Scientist: What is the target, and where is its site?

Colleague: It is a bacterial stress-response A/B barrel domain-containing protein. The site spans a helical stretch and the neighbouring loops and strands. All structures and outcomes here are computed predictions, plausible but unmeasured.

Scientist: The target sequence is: MLHHIVLFTWNDKVPAGHPAIAANELRQYAATLDGLVSYHCGPNAGHTPTAADFAVSAVFEDVAAWHAYDTADEHNRIRAEIFGPYVATRSVIQFDS

The starting antibody Fv is: VH: QVQLVQSGAEVKKPGASVKVSCKASGYTFTSGFINWVRQAPGQGLEWMGWIVPSIGTTDYAQKVQGRVTMTADTSTSTAYMDLRSLRSDDTAVYYCARPGGYGWFFEMDVWGQGTTVTVSS VL: DIVMTQTPLSLSVTPGQPASISCKSSQSLLQGGFDNDLYWYLQKPGQPPQLLIYELSNRASGVPDRFSGSGSGTDFTLKISRVEAEDVGIYYCMQTKNGRATFGQGTKVEIK

Modelled complex:
């Protein structure tokens, strides 16, 4: 199984309430996918000091399932409309289990 | 397969405006972004800004803020960069560039051929 | 704006020898615990730029493994372990912190 984790920070243009919109967009997209084992995303819960503002934690059956998720037009739309204008930093890690 | 084809060379006088076009093909135009980068003769690269064509959202480099407008026509899959109040130091090759389909928006691995804009009296 | 300063501005290399290009930012690129908002581009003579390294250390598709990127904070480096004739051109670093890009002034690499 392939784990895919993304951490974001927002820039100063992010509107109020935007993290909730972003999480809803991603969850709705994830619900349409085959080969997805788990999908969780959302804003920093605020329990410890951290620099990251939003995260995605996904598990795919294999690399092919992740590649289909990553390259779909709906994912590209979310990336361009919901994240691109408002993200200051993005970091990604993938690992196998 | 992903292509960016730009409009032809332009010669302008100081104080005029120029509008460079960038026609995209080989991908869904409304699911990506377009960057604009210029290069003055014998000089380095200068990022000018980006546009998200589907929603028209832009961000511009501070040096050109107030003189540049970036637009997109989704019906023709064409992005535009309009630079106003031209000066001689706006003489450059202007490029449009984008990610190759699924990369993050500064992974500019697809470039247009460039448009030479010459500003001279 | 974040200023990117490259050194050297010009580099003449015997084929098969290593080359190293330094890129320094006017402020730390560290954000959210990461400083991977750094890119390298190569512009060969008469061509548009081409992506070489994305997000600090990842090689773009088709880029040979003799190219490597590294660094942190304000100090970043592109290394070419063995320079070949096809590597001639101008190399640019680019930062993207806060969603706005700035390029370094470029490093011209030539074969002697």
């Amino acid at each position: 199984m392939l784990h895919h984790i993304v951490l974001f920070t927002w820039n100063d243009k992010v509107p109020a309430g935007h993290p909730a919109i972003a999480a809803n967009e991603l969850r709705q997209y994830a619900a349409t996918l085959d080969g997805l084992v788990s999908y969780h995303c959302g804003p920093n819960a605020g329990h410890t000091p951290t620099a990251a503002d939003f995260a995605v934690s996904a598990v795919f059956e294999d690399v092919a399932a992740w590649h289909a998720y990553d390259t779909a037009d709906e994912h590209n739309r979310i990336r361009a409309e919901i994240f691109g204008p408002y993200v200051a930093t993005r970091s990604v890690i993938q690992f196998d289990s | 397969q992903v292509q960016l084809v730009q409009s032809g060379a332009e010669v302008k006088k100081p104080g005029a405006s120029v509008k460079v076009s960038c026609k995209a093909s080989g991908y869904t135009f409304t699911s990506g972004f377009i960057n604009w980068v210029r290069q003055a003769p014998g000089q380095g690269l200068e990022w000018m800004g980006w546009i998200v064509p589907s929603i028209g959202t832009t961000d511009y480099a501070q040096k050109v803020q107030g003189r540049v407008t970036m637009t997109a026509d989704t019906s023709t899959s064409t992005a535009y960069m309009d630079l106003r109040s031209l000066r001689s130091d706006d003489t450059a090759v202007y490029y449009c560039a984008r990610p190759g389909g699924y990369g993050w928006f500064f992974e500019m691995d697809v470039w247009g051929q460039g448009t030479t804009v010459t500003v001279s009296s | 704006d974040i200023v990117m300063t490259q050194t050297p501005l010009s580099l003449s290399v015997t084929p098969g020898q290593p080359a190293s290009i330094s890129c320094k930012s006017s402020q730390s690129l560290l954000q959210g615990g990461f400083d991977n908002d750094l890119y390298w581009y190569l512009q060969k003579p008469g061509q548009p730029p081409q992506l070489l390294i994305y997000e600090l250390s990842n090689r773009a598709s088709g880029v040979p493994d003799r190219f490597s990127g590294s660094g942190s904070g304000t100090d970043f480096t592109l290394k070419i372990s063995r320079v070949e004739a096809e590597d001639v051109g101008i190399y640019y670093c680019m930062q993207t912190k806060n969603g706005r890009a700035t390029f370094g002034q470029g490093t011209k690499v030539e074969i002697k």

Colleague: Numbering is sequential along each chain. Binder residues are marked heavy or light; all others are the target's.

Scientist: In the first round, does light F34V + R100E tend to improve or spoil binding?

Colleague: It tends to improve predicted binding. Light R100 puts a positive charge beside K13, whereas glutamate forms a salt bridge with it. The smaller light V34 trades packing on L7 and S91 for T89. Charge relief plausibly helps, though neither substitution is isolated. Both enter the working design, the best so far and the base for the next round.

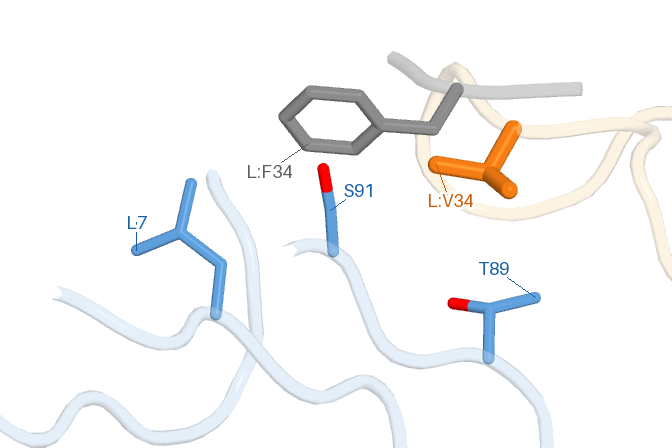
Light F34V near target L7, T89 and S91, with the old side chain gray, the new orange and target residues blue. In every panel, a dashed line is a polar contact in that particular model; only those that persist from model to model count as bonds in the text.

Scientist: Tell me whether heavy S31E + V52Y affects binding.

Colleague: It seems to: predicted binding weakens greatly. Heavy S31 hydrogen-bonds to the D73 backbone, and heavy V52 rests against A80 and E81. The variant cannot be placed reliably, so repulsion from D73 and crowding by tyrosine are only guesses.

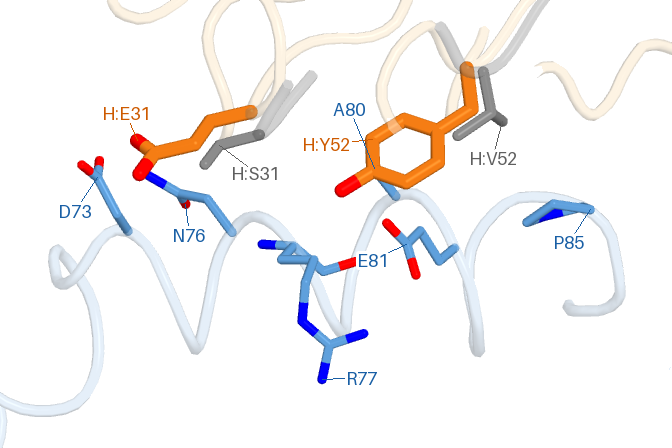
Heavy V52Y + S31E laid onto the earlier pose, near target D73, N76, A80 and E81.

Scientist: Suppose heavy W50V + Y102N were present. Would this be a poorer binder?

Colleague: Yes, a far poorer one is predicted. Heavy W50 lies against P85, while heavy Y102 meets T71 and makes a backbone hydrogen bond to R79. No dependable arrangement emerges, perhaps because the smaller replacements lack the rings' packing surface.

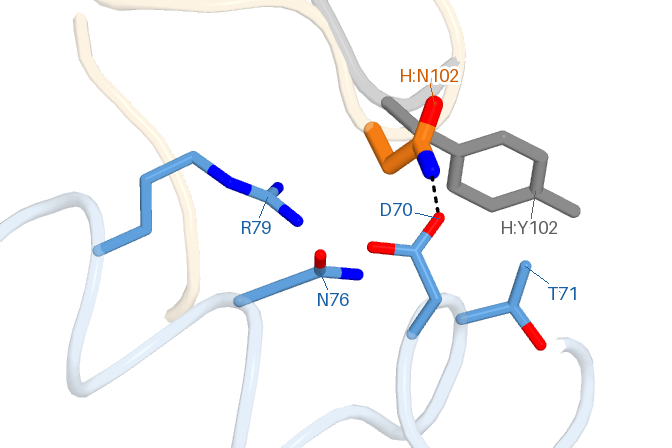
Heavy Y102N near target D70, T71, N76 and R79.

Scientist: Does heavy S31I + light V34L leave binding intact?

Colleague: No, it impairs modelled binding. Isoleucine touches D73 and N76 but lacks serine's hydrogen-bonding hydroxyl, and heavy T28 also loses D73. Light L34 reaches S91 instead of T89. The lost polar contacts may explain the decline.

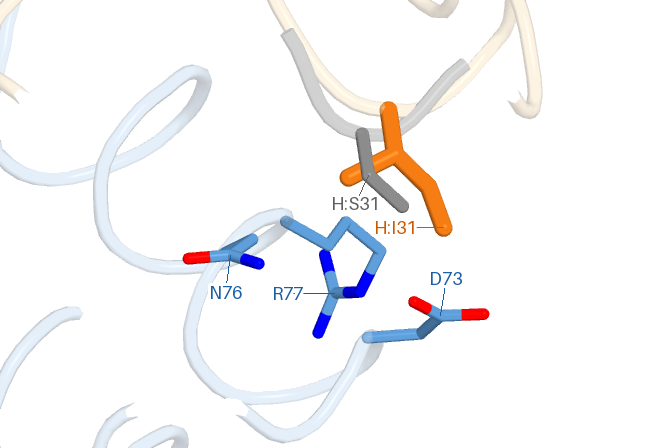
Heavy S31I near target D73, N76 and R77.

Scientist: Which direction does binding move with heavy V52I + light Q31L?

Colleague: Sharply downward, in the prediction. Heavy V52 fits against A80 and E81, and light Q31 against T89. The variant's placement is uncertain, and those contacts don't explain why such modest changes cost so much.

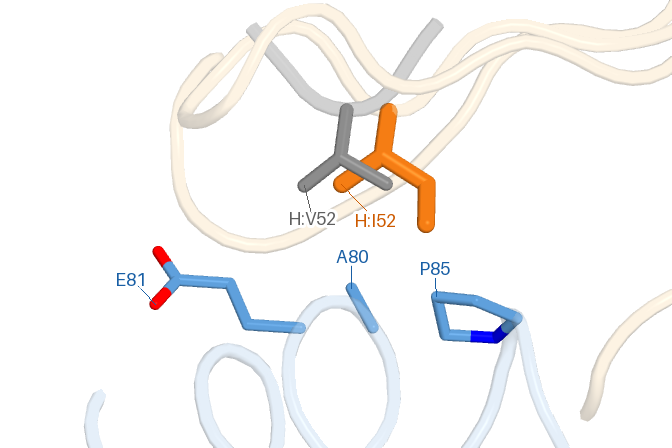
Heavy V52I near target A80, E81 and P85.

Scientist: With heavy D59I + light G99E, would you call the binder stronger or weaker?

Colleague: Weaker, as modelled. Replacing a glycine that grazes N11, light E99 hydrogen-bonds to N11 and touches A88. But heavy D59's salt bridge to K13 disappears, the binder shifts, and heavy W50 leaves P85. The losses apparently outweigh the gains.

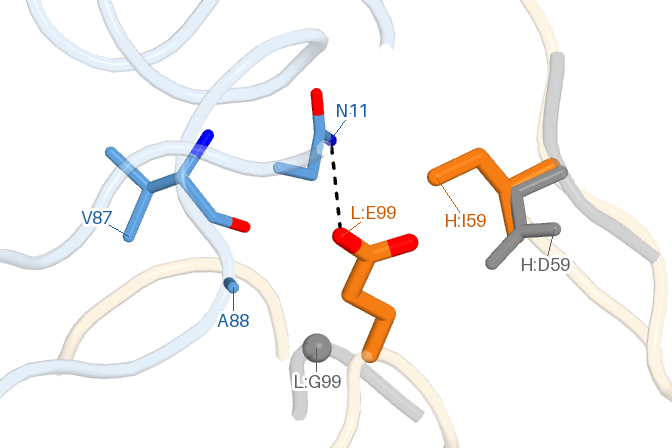
Light G99E + heavy D59I, with the old binder laid onto the new pose, near target N11, V87 and A88.

Scientist: Does heavy W50F + D59F + Y102R + light E55A tend to improve or spoil binding?

Colleague: It tends to spoil predicted binding severely, leaving no trustworthy pose. It removes the acids pairing with K13 and R90 and alters the aromatics against P85 and T71. Any of these could contribute.

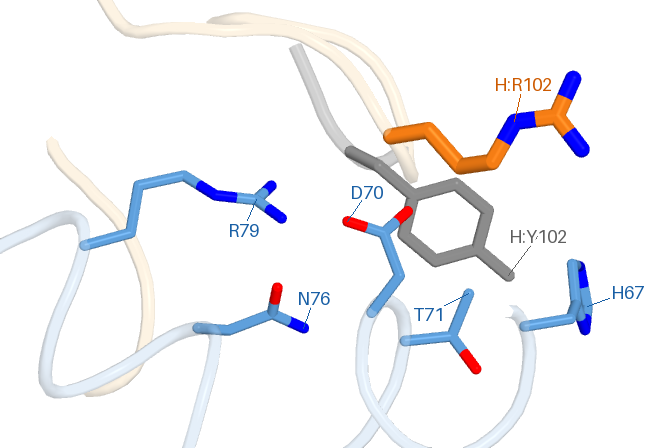
Heavy Y102R near target H67, D70, T71 and R79.

Scientist: Tell me whether heavy S31N + light D37Y affects binding.

Colleague: It seems to: computed binding falls steeply. The serine bonded to D73 goes, and a bulky ring replaces an aspartate skimming A88 and T89. Crowding is possible, but no reliable structure shows it.

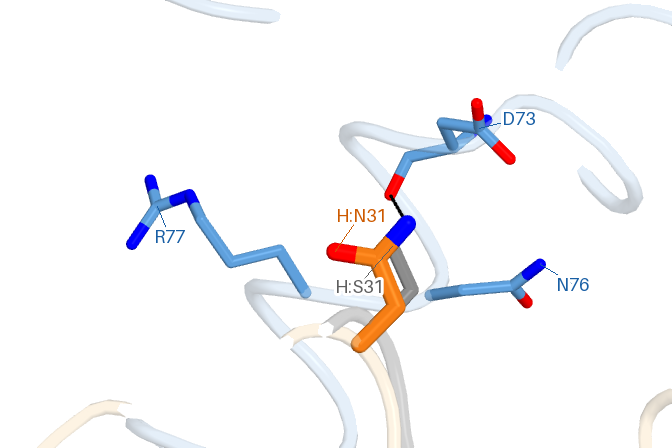
Heavy S31N near target D73, N76 and R77.

Scientist: Suppose heavy T57M + G101I + light Q31H + D37N were present. Would the binder be poorer?

Colleague: No, a better one is predicted. Heavy M57 lays a longer, nonpolar side chain on P85 and Y86, where threonine hardly reaches. Light H31 keeps T89, adds A88 and hydrogen-bonds to T9. Light N37 bonds to the A88 backbone, plausibly because its amide can donate a hydrogen bond, unlike aspartate. Heavy I101 only brushes N76 and R79. Credit belongs to the group, and all join the working design.

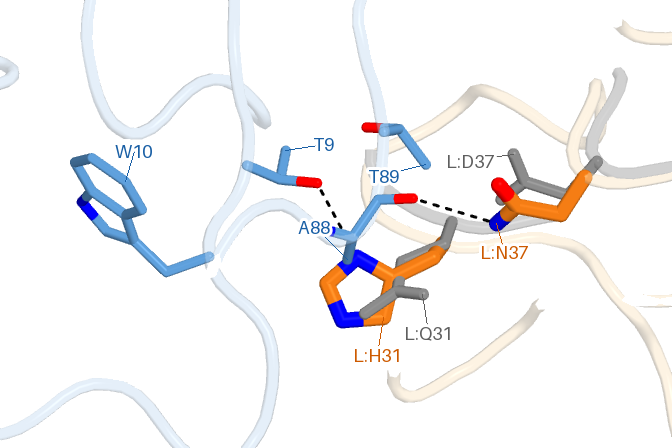
Light Q31H + D37N near target T9, W10, A88 and T89.

Scientist: Does heavy G32Y + F33N leave binding intact?

Colleague: Yes, and predicted binding improves. Heavy Y32 packs against and hydrogen-bonds to N76, beyond glycine's reach, while heavy N33 gives up most of phenylalanine's contact with A80. Heavy Y102 gains a hydrogen bond to H67, though light N98 and light E100 lose their bonds to K13. The helical contacts seem to more than compensate, and both substitutions are kept.

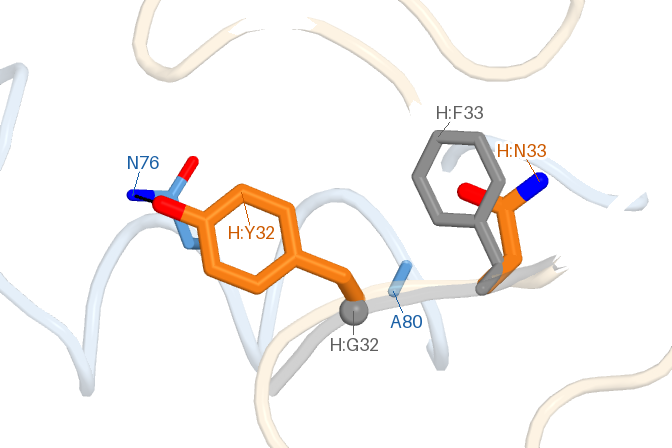
Heavy G32Y + F33N near target N76 and A80.

Scientist: Which direction does binding move with heavy I101S + light G99S?

Colleague: Nowhere much; the prediction stays about flat. Heavy I101 by now packs against T71 and makes a backbone hydrogen bond to R79, and serine loosens both. Light S99 adds hydrogen bonds to N11 and the G84 and V87 backbones, and light E100 regains K13. These effects may cancel; the working design stays unchanged.

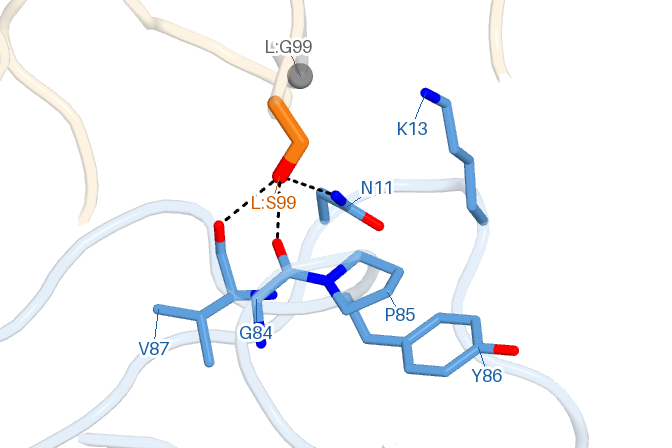
Light G99S near target N11, K13, G84, P85 and V87.

Scientist: Would heavy S31Y + W50V make a stronger or weaker binder?

Colleague: Much weaker, by prediction. Heavy Y31 touches D73 and R77 but loses serine's hydrogen bond, and heavy T28 lets go of D73. Valine falls short of P85, which tryptophan covers. Both rounds containing heavy W50V fare badly, though neither isolates it.

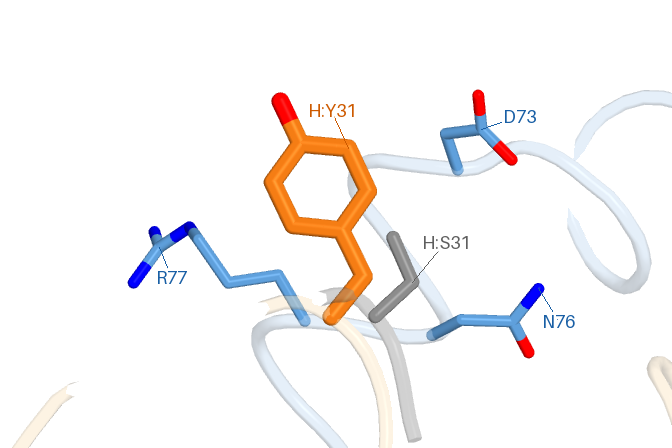
Heavy S31Y near target D73, N76 and R77.

Scientist: Does heavy N33L + G103F tend to improve or spoil binding?

Colleague: It tends to spoil modelled binding badly. Leucine, like asparagine, only grazes A80, while phenylalanine adds packing on R79 and A80. The contacts don't explain the drop; perhaps the loop needs glycine's flexibility.

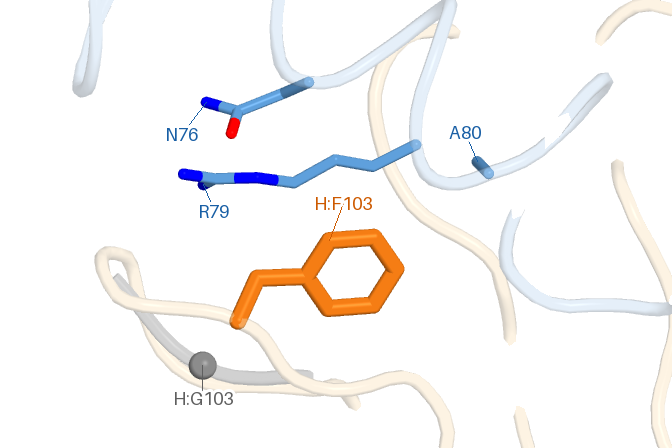
Heavy G103F near target N76, R79 and A80.

Scientist: Tell me whether heavy Y102S + G103D affects binding.

Colleague: It seems to: predicted binding weakens. Heavy Y102 spreads across W66, H67, D70 and T71, whereas serine merely brushes R79. Heavy D103 approaches R79 and R90 without forming a salt bridge, so little appears to replace the ring's contribution.

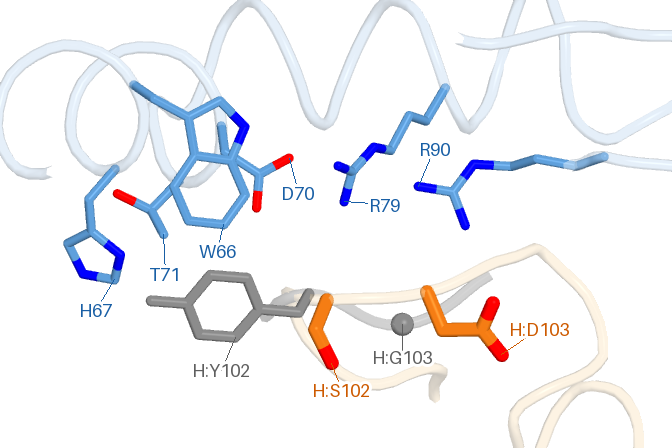
Heavy Y102S + G103D near target W66, H67, T71, R79 and R90.

Scientist: Suppose heavy S54H + G103D were present. Would the binder be poorer?

Colleague: Yes, a poorer one is expected. Histidine keeps serine's hydrogen bond to E81, and aspartate leans on R79. However, heavy I101 and heavy Y102 both lose T71, suggesting that replacing the neighbouring glycine disturbs their loop.

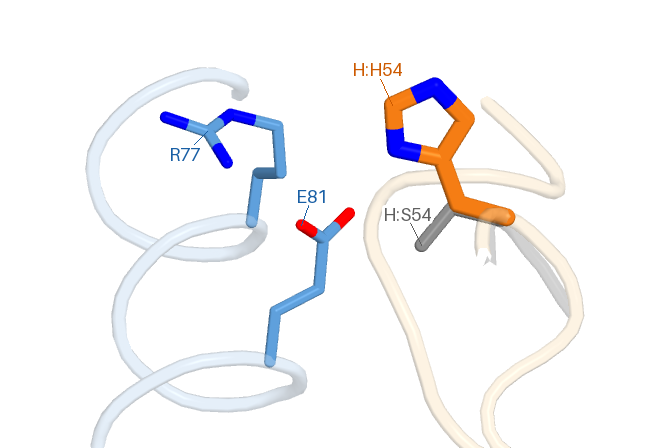
Heavy S54H near target R77 and E81.

Scientist: Does heavy I101Q + light N36E leave binding intact?

Colleague: No, it impairs predicted binding. Glutamine preserves the T71 and R79 contacts, but light E36 loses asparagine's hydrogen bond to the R90 backbone. Swapping an amide for an acid is the likelier cause.

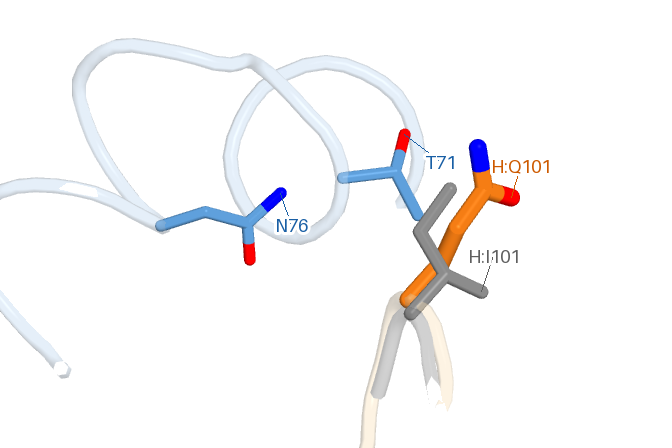
Heavy I101Q near target T71 and N76.

Scientist: Which design is best overall?

Colleague: The one carrying heavy G32Y + F33N + T57M + G101I and light Q31H + F34V + D37N + R100E, predicted to bind far better than the start: VH: QVQLVQSGAEVKKPGASVKVSCKASGYTFTSYNINWVRQAPGQGLEWMGWIVPSIGMTDYAQKVQGRVTMTADTSTSTAYMDLRSLRSDDTAVYYCARPGIYGWFFEMDVWGQGTTVTVSS VL: DIVMTQTPLSLSVTPGQPASISCKSSQSLLHGGVDNNLYWYLQKPGQPPQLLIYELSNRASGVPDRFSGSGSGTDFTLKISRVEAEDVGIYYCMQTKNGEATFGQGTKVEIK

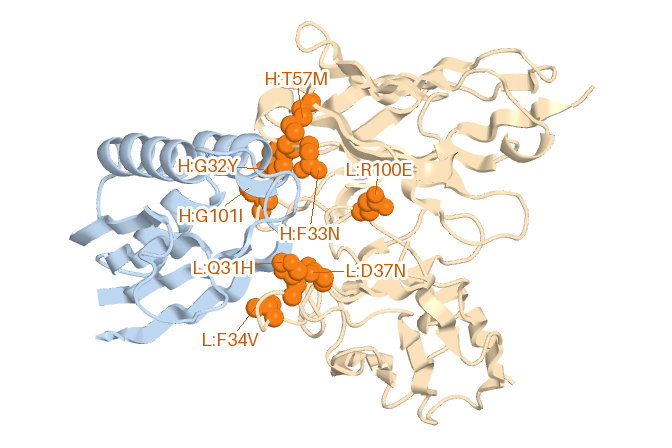
The final complex, with the target pale blue, the binder pale orange and side chains that differ from the start as orange spheres.

Scientist: What does this target want from a binder?

Colleague: The predictions favor broad aromatic and nonpolar packing: heavy Y32 on N76, heavy Y102 around H67 and T71, heavy W104 among F8, F83 and V87, and heavy W50, M57 and F105 around P85.

They also favor well-matched polar groups: a small hydroxyl at heavy 31 for D73, histidine at light 31 for T9, and amides at light 36 and 37 for the strand backbone. Acids at heavy 59 and light 55 complement K13 and R90.

They disfavor positive charge beside K13, enlarging heavy S31 or V52, shrinking heavy W50 or Y102, and replacing heavy G103. Because every round combines substitutions, each single-position preference remains an inference.